The binder in this review covers an exposed strand, the loops around it and part of a histidine-bearing helix on a putative phage metallopeptidase domain-containing protein from a Saprospiraceae bacterium. Nothing here was synthesized or tested; all structures and binding effects are predictions.

Target sequence: MKRITLLFLLVSLLLSCTKDNDIVDSTLQRYLDDFQDEASKRGFKVNYETKKIEARLELHDNNANLGWCTYNSDRPNAITINSIYWDVLNALEKEKLIFHELGHCVLNRPHYDVTRTDGKCISIMHSGQACSDDYNETSRSRYLDELFFR

Starting design, a 91-residue minibinder: MPKLPDDEISVQIEIDEDLTEAFPEAFHSDAINIPTEDNTATLKLDEAKELEVPKADGETVTITVKLVRQDNGYPMAELVEGPKNVVFIHH

The two are predicted to dock like this:
Amino acid sequence: MKRITLLFLLVSLLLSCTKDNDIVDSTLQRYLDDFQDEASKRGFKVNYETKKIEARLELHDNNANLGWCTYNSDRPNAITINSIYWDVLNALEKEKLIFHELGHCVLNRPHYDVTRTDGKCISIMHSGQACSDDYNETSRSRYLDELFFR
Amino acid sequence: MPKLPDDEISVQIEIDEDLTEAFPEAFHSDAINIPTEDNTATLKLDEAKELEVPKADGETVTITVKLVRQDNGYPMAELVEGPKNVVFIHH
């Protein structure tokens, strides 16, 4: 009985500490975690304590862009995902989109539009929506090796 | 464009592909897309340019931007001179 009551109190306190919705939208948090994990698998340390990142969804119904990275000097860099497209993307499409913006905001990578001789992308940092059908379970690891220089 | 505080000045940046001969695998093919009165401005590595960029109130502000090589080997635009409230936006 007393241990169960203490556990509920700890969970409530943790939820209160994590209710700062202005930093990272809860629907995006797992992608930030996955980015950190995929970097770690490749020997790259992503430290959100020293390089804080904001992540949000915003409605931009007049804009064809799916996402942005904002570089800030006096506040954390922020990724913004256009919410009008969110529900029509599958999980790997969402991951590619968010990892592309984190490539800008966390890795400081510009676009990389060079293609292979077969016309497929080398990088998920390719501009536009190119090669989205080539980011799949089979090829994913190769794209992420390139993203993190592995 | 993402929603920004009203006092921030947004600049979209795309990097000129002419840099690919010196830094293969690091650049994309588009010119730097910085909105000015004359449409676009193009920067090459280590080049600094003075640009007039629009503000939300319809006036312009003058900034100086330089394309520099980072420690990770990739180019990045840096604000050399201008208001501290300038932000760069990539997509």

At the outset, binder Phe88 and His90 pair backbone to backbone with target Tyr71 and Cys69, while binder Tyr74 lies against target Arg109 and Pro110. Each variant is built on the current lead, the best design so far, and compared with it.

## Variant 1

The predicted effect of Pro2→Thr, Leu4→Gly, Glu8→Pro and Phe88→His on binding is a large reduction. No reliable pose emerges. Binder Glu8 had formed a salt bridge with target Arg75, which proline cannot keep, and Phe88 had rested on target Tyr71. Either change could matter, as could the other two.

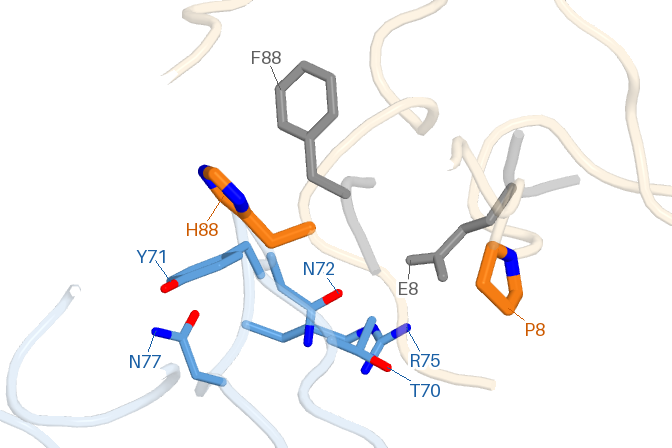
Phe88→His and Glu8→Pro overlaid on the earlier pose near target Tyr71 and Arg75, with old side chains gray, new ones orange and target residues blue. These views use one predicted model apiece and draw its polar contacts as dashes; the description keeps to bonds found in a majority of the models.

## Variant 2

Asp16→Asn with Ile34→Glu has the predicted consequence of greatly strengthened binding. Neither binder loop position had a steady contact before. In a shifted pose, Glu34 lies against target Asn63 and hydrogen-bonds to Asn65 and the Ala64 backbone, while binder Asn16 only grazes target Arg75. A carboxylate plausibly suits this polar loop better than isoleucine, though neither replacement is tested alone. Both carry forward into the new lead.

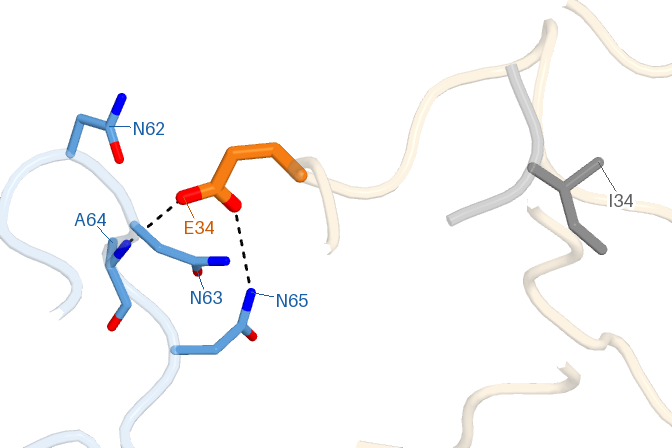
Ile34→Glu near target Asn63, Ala64 and Asn65, with the old binder overlaid on the new pose.

## Variant 3

Introducing Lys3→Tyr, Asp30→Gly and Glu34→Val is predicted to decrease affinity sharply. Binder Tyr3 finds target His60, but Val34 keeps none of the glutamate's contacts and the pose moves. Glycine may also loosen the binder loop around position 30.

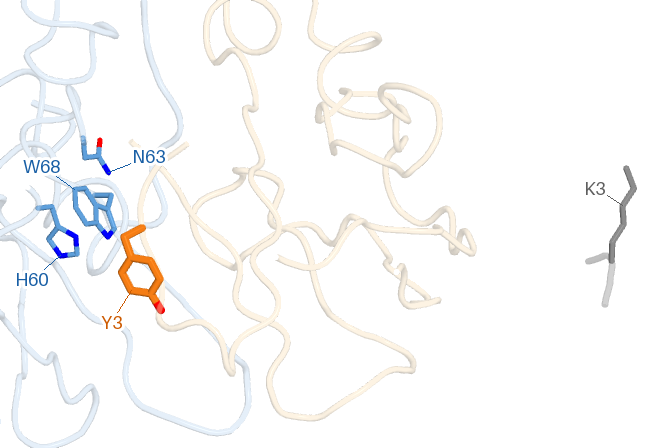
Lys3→Tyr near target His60, Asn63 and Trp68, with the old binder overlaid on the new pose.

## Variant 4

For Val86→Tyr, Phe88→Tyr and His90→Asp, the predicted outcome is a large loss of affinity. The model cannot place the binder with confidence. All three positions had made backbone hydrogen bonds along target Cys69 to Asn72. Binder His90 had also nestled against target Tyr71 and His104, where a short, charged aspartate is probably a poor fit.

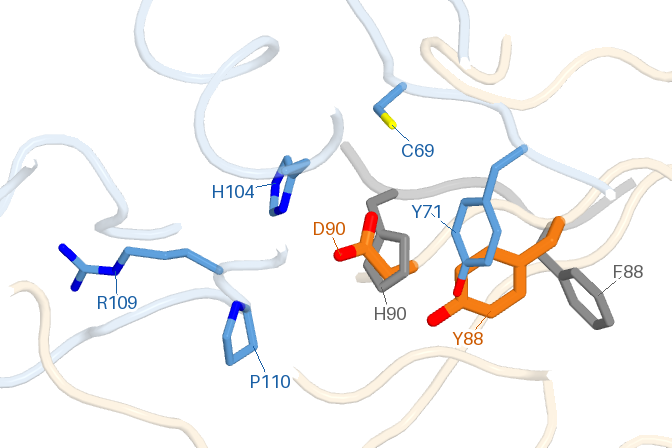
His90→Asp and Phe88→Tyr overlaid on the earlier pose near target Cys69, Tyr71 and His104.

## Variant 5

The modelled effect of Asn85→Ser, Val87→Arg and His91→Glu on binding is a steep reduction, with no dependable pose. Binder Val87 had sat against target Thr70, and His91 against target Asn65 and Trp68. Trading a compact, strand-favoring valine for a long, charged arginine is one possible cause.

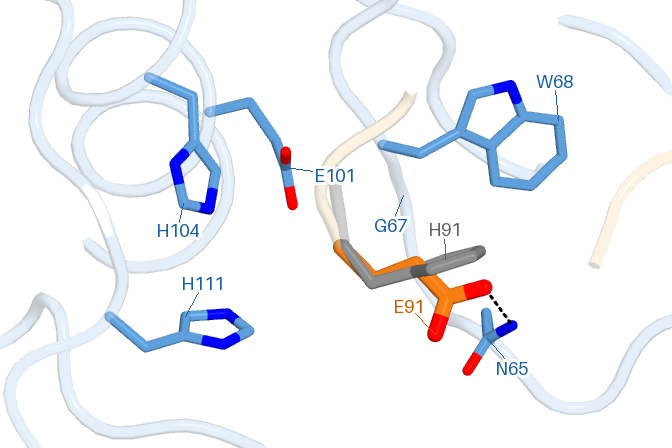
His91→Glu near target Asn65, Trp68 and His104.

## Variant 6

The expected consequence of Ser29→Arg, Asp57→Asn, Tyr74→Thr and His90→Ile is weakened binding. Binder Arg29 loses the serine's hydrogen bond to target Glu58. Binder Thr74 bonds to the target's Asn108 backbone but no longer reaches Arg109, Pro110 or Phe149. Binder Ile90 preserves the strand pairing without the histidine's hydrogen bond to target Tyr71. These small losses may add up.

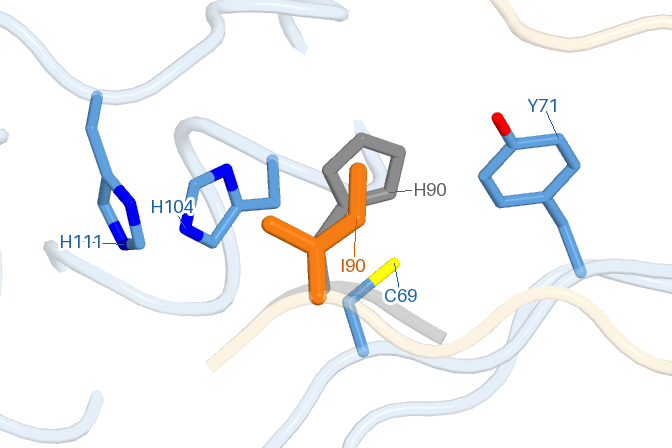
His90→Ile near target Cys69, Tyr71 and His104.

## Variant 7

Introducing Ile9→Lys, Asn33→Gln, Val87→Glu and His91→Phe greatly decreases predicted affinity, and no convincing pose remains. Phenylalanine cannot reproduce the hydrogen bond from binder His91 to target Asn65. Charges of both signs at binder position 87 have now accompanied large losses, suggesting that an uncharged side chain better suits target Thr70.

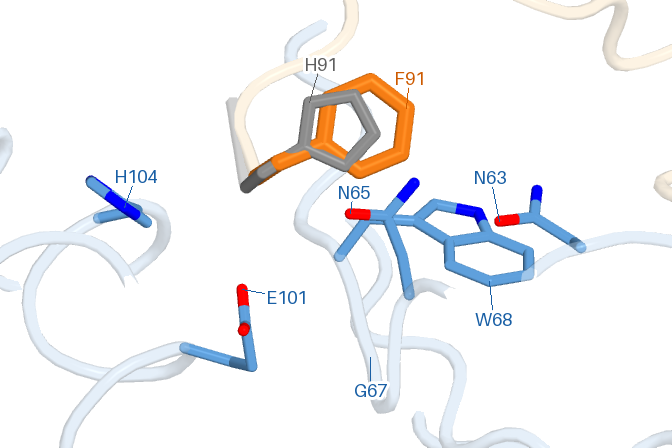
His91→Phe near target Asn65, Trp68 and His104.

## Variant 8

With His90→Met and His91→Glu, the predicted outcome is a loss of affinity. Binder Met90 retains the strand pairing and reaches target Pro110, but forfeits the hydrogen bond to target Tyr71. Binder Glu91 keeps its backbone bond to target His100 while losing the hydrogen bond to Asn65 and the contact with Trp68. Here the added nonpolar contact apparently does not cover the losses.

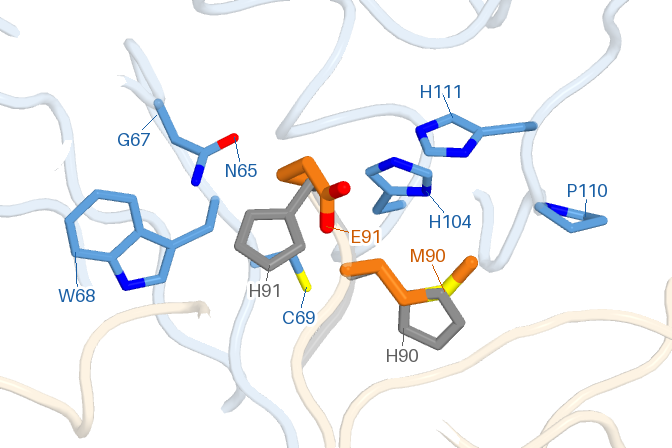
His90→Met and His91→Glu near target Asn65, Trp68, His104 and Pro110.

## Variant 9

The computed effect of Ala77→Val, Phe88→Tyr and His90→Tyr on binding is a large reduction. Both new tyrosines keep the backbone pairing and packing, though Tyr90 lacks the histidine's hydrogen bond to target Tyr71. Binder Val77 loses both the backbone hydrogen bond and the close contact that alanine made with target Tyr71. Three enlarged side chains may crowd that ring.

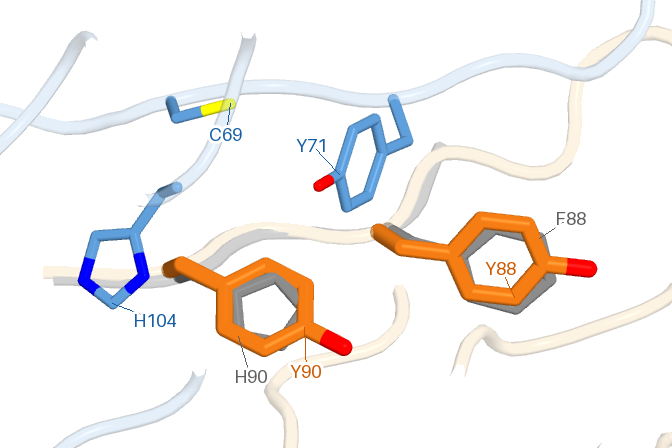
His90→Tyr and Phe88→Tyr near target Cys69, Tyr71 and His104.

## Variant 10

Glu34→Gln with Gln70→Glu has the modelled consequence of much weaker binding. Binder Glu70 gains a hydrogen bond to target Asn108, while Gln34 loses those to target Ala64 and Asn65. Either that loss or the new charge at binder position 70 could be responsible.

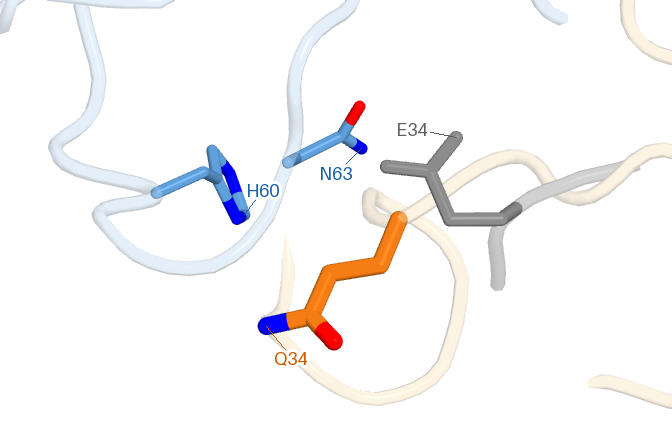
Glu34→Gln near target His60 and Asn63, with the old binder overlaid on the new pose.

## Variant 11

Introducing Glu25→Asp, Val86→Ile and Ile89→Val is expected to decrease affinity. Binder position 25 still has no steady contact, Ile86 keeps the backbone bond to target Asn72, and Val89 still touches target Trp68 and Thr70. A few contacts shift elsewhere, but those at the replaced positions do not explain the result.

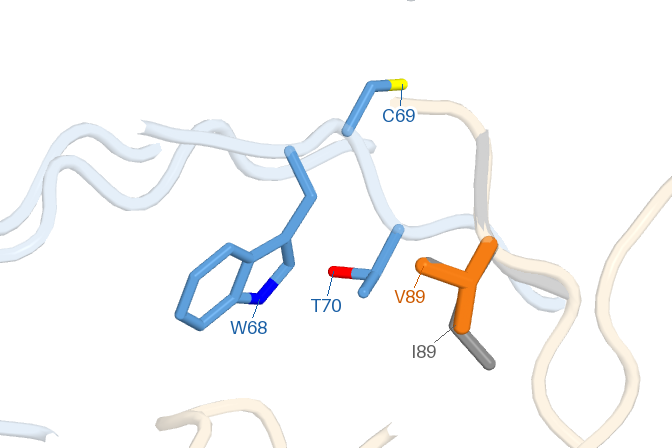
Ile89→Val near target Trp68, Cys69 and Thr70.

## Variant 12

For Lys3→Arg and Ala77→Met, the prediction is a large loss of affinity. Binder position 3 makes no steady contact before or after. Binder Met77 loses its hold on target Tyr71, as valine did, and the pose shifts. This suggests that only a small side chain lets the backbone approach closely here.

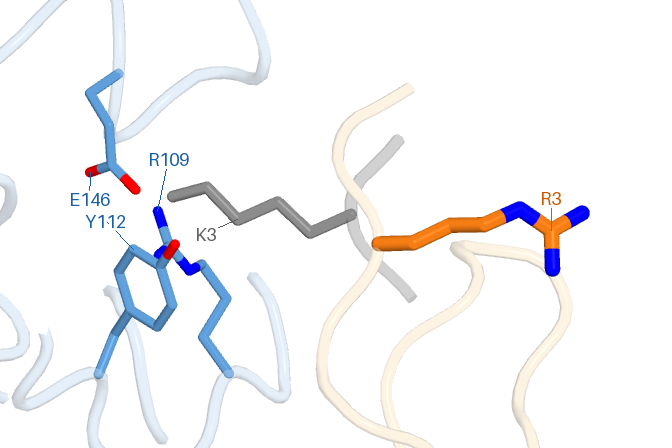
Lys3→Arg near target Arg109, Tyr112 and Glu146.

## Variant 13

The predicted effect of Asp30→Glu and Tyr74→Asp on binding is a severe reduction, leaving no trustworthy pose. Binder Asp30 had been peripheral, whereas Tyr74 had spanned target Asn108, Arg109, Pro110 and Phe149. Aspartate is probably too short to cover that surface, despite a charge complementary to the arginine.

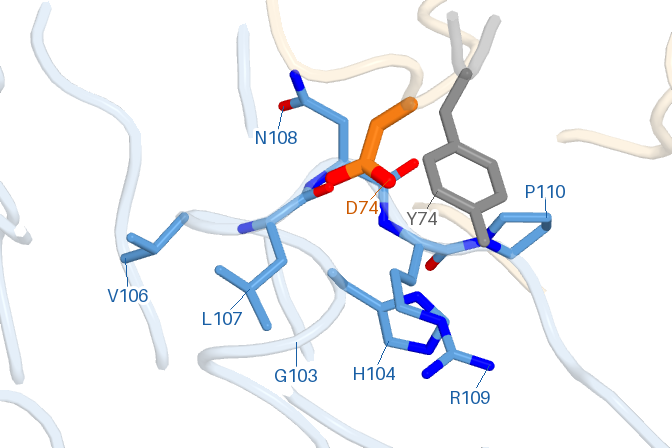
Tyr74→Asp overlaid on the earlier pose near target Asn108, Arg109 and Pro110.

## Variant 14

The computed consequence of Ala77→Val and Phe88→Met is greatly weakened binding. The binder finds no well-defined placement. Both original residues had touched target Tyr71, so adding a branch at one and removing an aromatic ring at the other may spoil the fit around it.

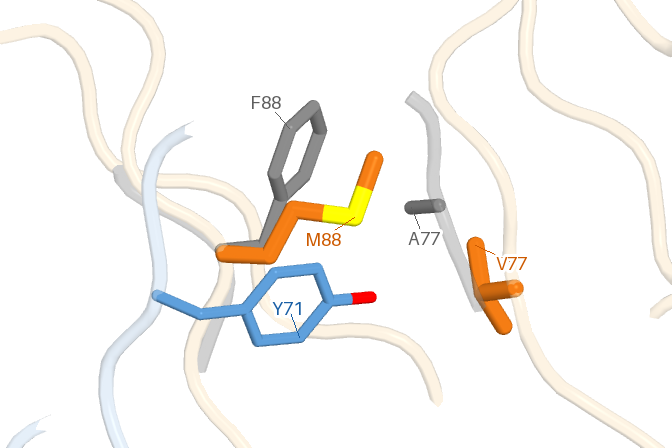
Phe88→Met and Ala77→Val near target Tyr71.

## Variant 15

Introducing Glu25→Ser and Glu34→Trp leaves predicted affinity about unchanged, and the current lead stays. Binder Ser25 brushes target Arg56, and Trp34 only skims target Asn63. The glutamate's hydrogen bonds vanish without evident cost, so their loss is an incomplete explanation for variants 3 and 10. The contacts do not show why this pair is tolerated.

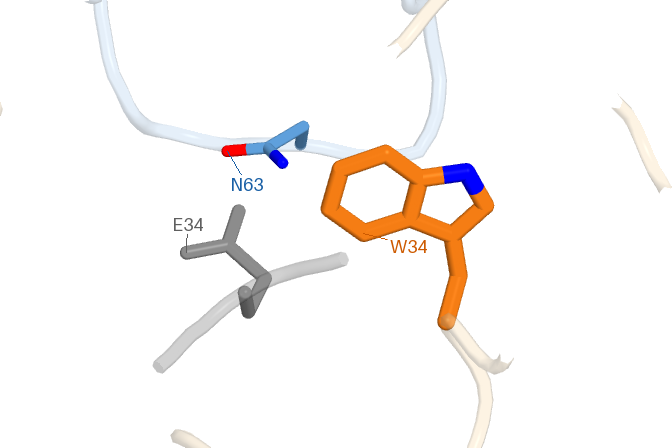
Glu34→Trp near target Asn63, with the old binder overlaid on the new pose.

## Variant 16

With Met1→Arg, Ala77→Ile, Asn85→Ala and Val86→Thr, the predicted outcome is a large loss of affinity. No credible pose is obtained. Binder Met1 and Asn85 had made only marginal contacts, and Val86 had bonded to target Asn72 through its backbone. Extra bulk at binder position 77 is the recurring suspect, although it is never tested alone.

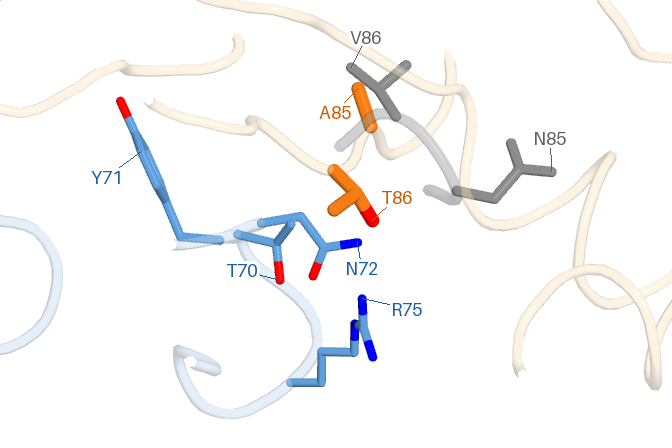
Val86→Thr and Asn85→Ala overlaid on the earlier pose near target Thr70, Tyr71 and Asn72.

## Variant 17

The modelled effect of Lys3→Pro, Tyr74→Arg, His90→Met and His91→Glu on binding is an improvement. Binder Arg74 gives up target Pro110 and Phe149 but still lies along Asn108 and Arg109, and it hydrogen-bonds to the target backbone at Leu107 and Arg150. Its reach and hydrogen-bond donors may outweigh the like charge of target Arg109. Binder Met90 again reaches target Pro110, and Glu91 now touches target His111.

Variant 8 carries the same Met90 and Glu91, so the difference comes from adding Pro3 and Arg74. Arginine is the likelier contributor, since the proline only grazes target Arg150. All four replacements pass into the new lead.

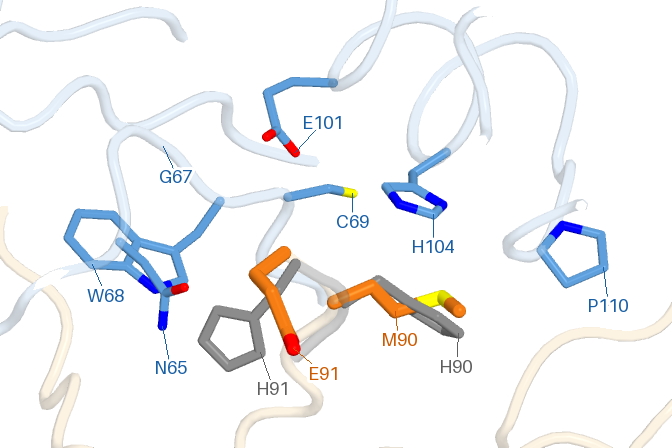
His91→Glu and His90→Met near target Asn65, Trp68, His104 and Pro110.

## Variant 18

The predicted consequence of Leu19→Met, Pro24→Val and Asn85→Ser is strengthened binding. Binder Leu19 and Pro24 had both contacted target Arg75. In a shifted pose, Met19 rests on target Pro110, a suitably nonpolar partner, while Val24 has no steady contact and Ser85 stays marginal. Binder Ile13 gains target Tyr71, and binder Glu14 hydrogen-bonds to target His111. The benefit may come from this repositioning as a whole, and all three replacements are kept.

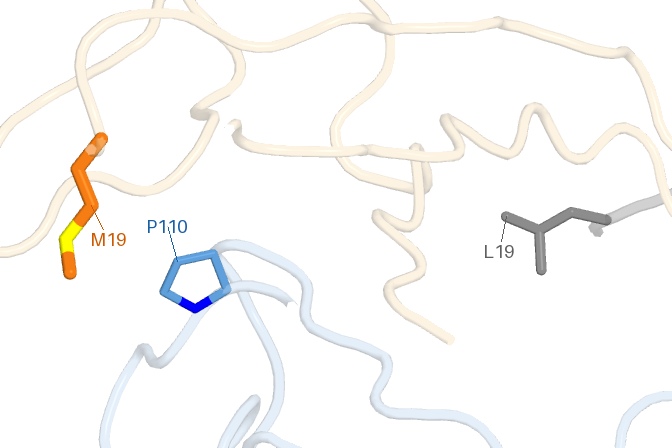
Leu19→Met near target Pro110, with the old binder overlaid on the new pose.

## The best design

Variant 18 is the best overall, combining the replacements from variants 2, 17 and 18. Its interface is modelled with confidence, and its predicted binding is far better than that of the starting design.

Final sequence: MPPLPDDEISVQIEINEDMTEAFVEAFHSDAINEPTEDNTATLKLDEAKELEVPKADGETVTITVKLVRQDNGRPMAELVEGPKSVVFIME

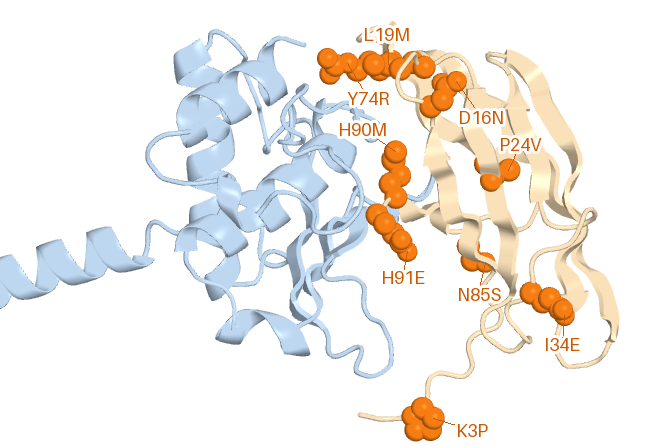
The final complex, with the target pale blue, the binder pale orange and side chains that differ from the start as orange spheres.

## What this target wants

The predictions favor a binder strand paired with target Cys69 and Tyr71 through binder positions 90 and 88. They favor phenylalanine at 88 and alanine at 77 beside target Tyr71, with branched nonpolar residues at 87 and 89 over target Thr70 and Trp68. Methionine at binder position 90, against target Tyr71 and His104, and glutamate at 91, by target Asn65, do well when accompanied by Pro3 and Arg74.

Along target Leu107 to Arg109, the models prefer a long side chain at binder position 74, arginine or tyrosine. The final pose also covers target Pro110 with nonpolar Ile15 and Met19 and offers Glu14 to target His111. Binder Glu34 arrives with a large predicted gain but has no steady contact in the final model, so its role appears to depend on the pose.

The predictions argue against enlarging binder Ala77, replacing Phe88, charging position 87, shortening position 74 or placing aspartate at 90. Because every variant changes several residues, these preferences remain inferences from combined replacements.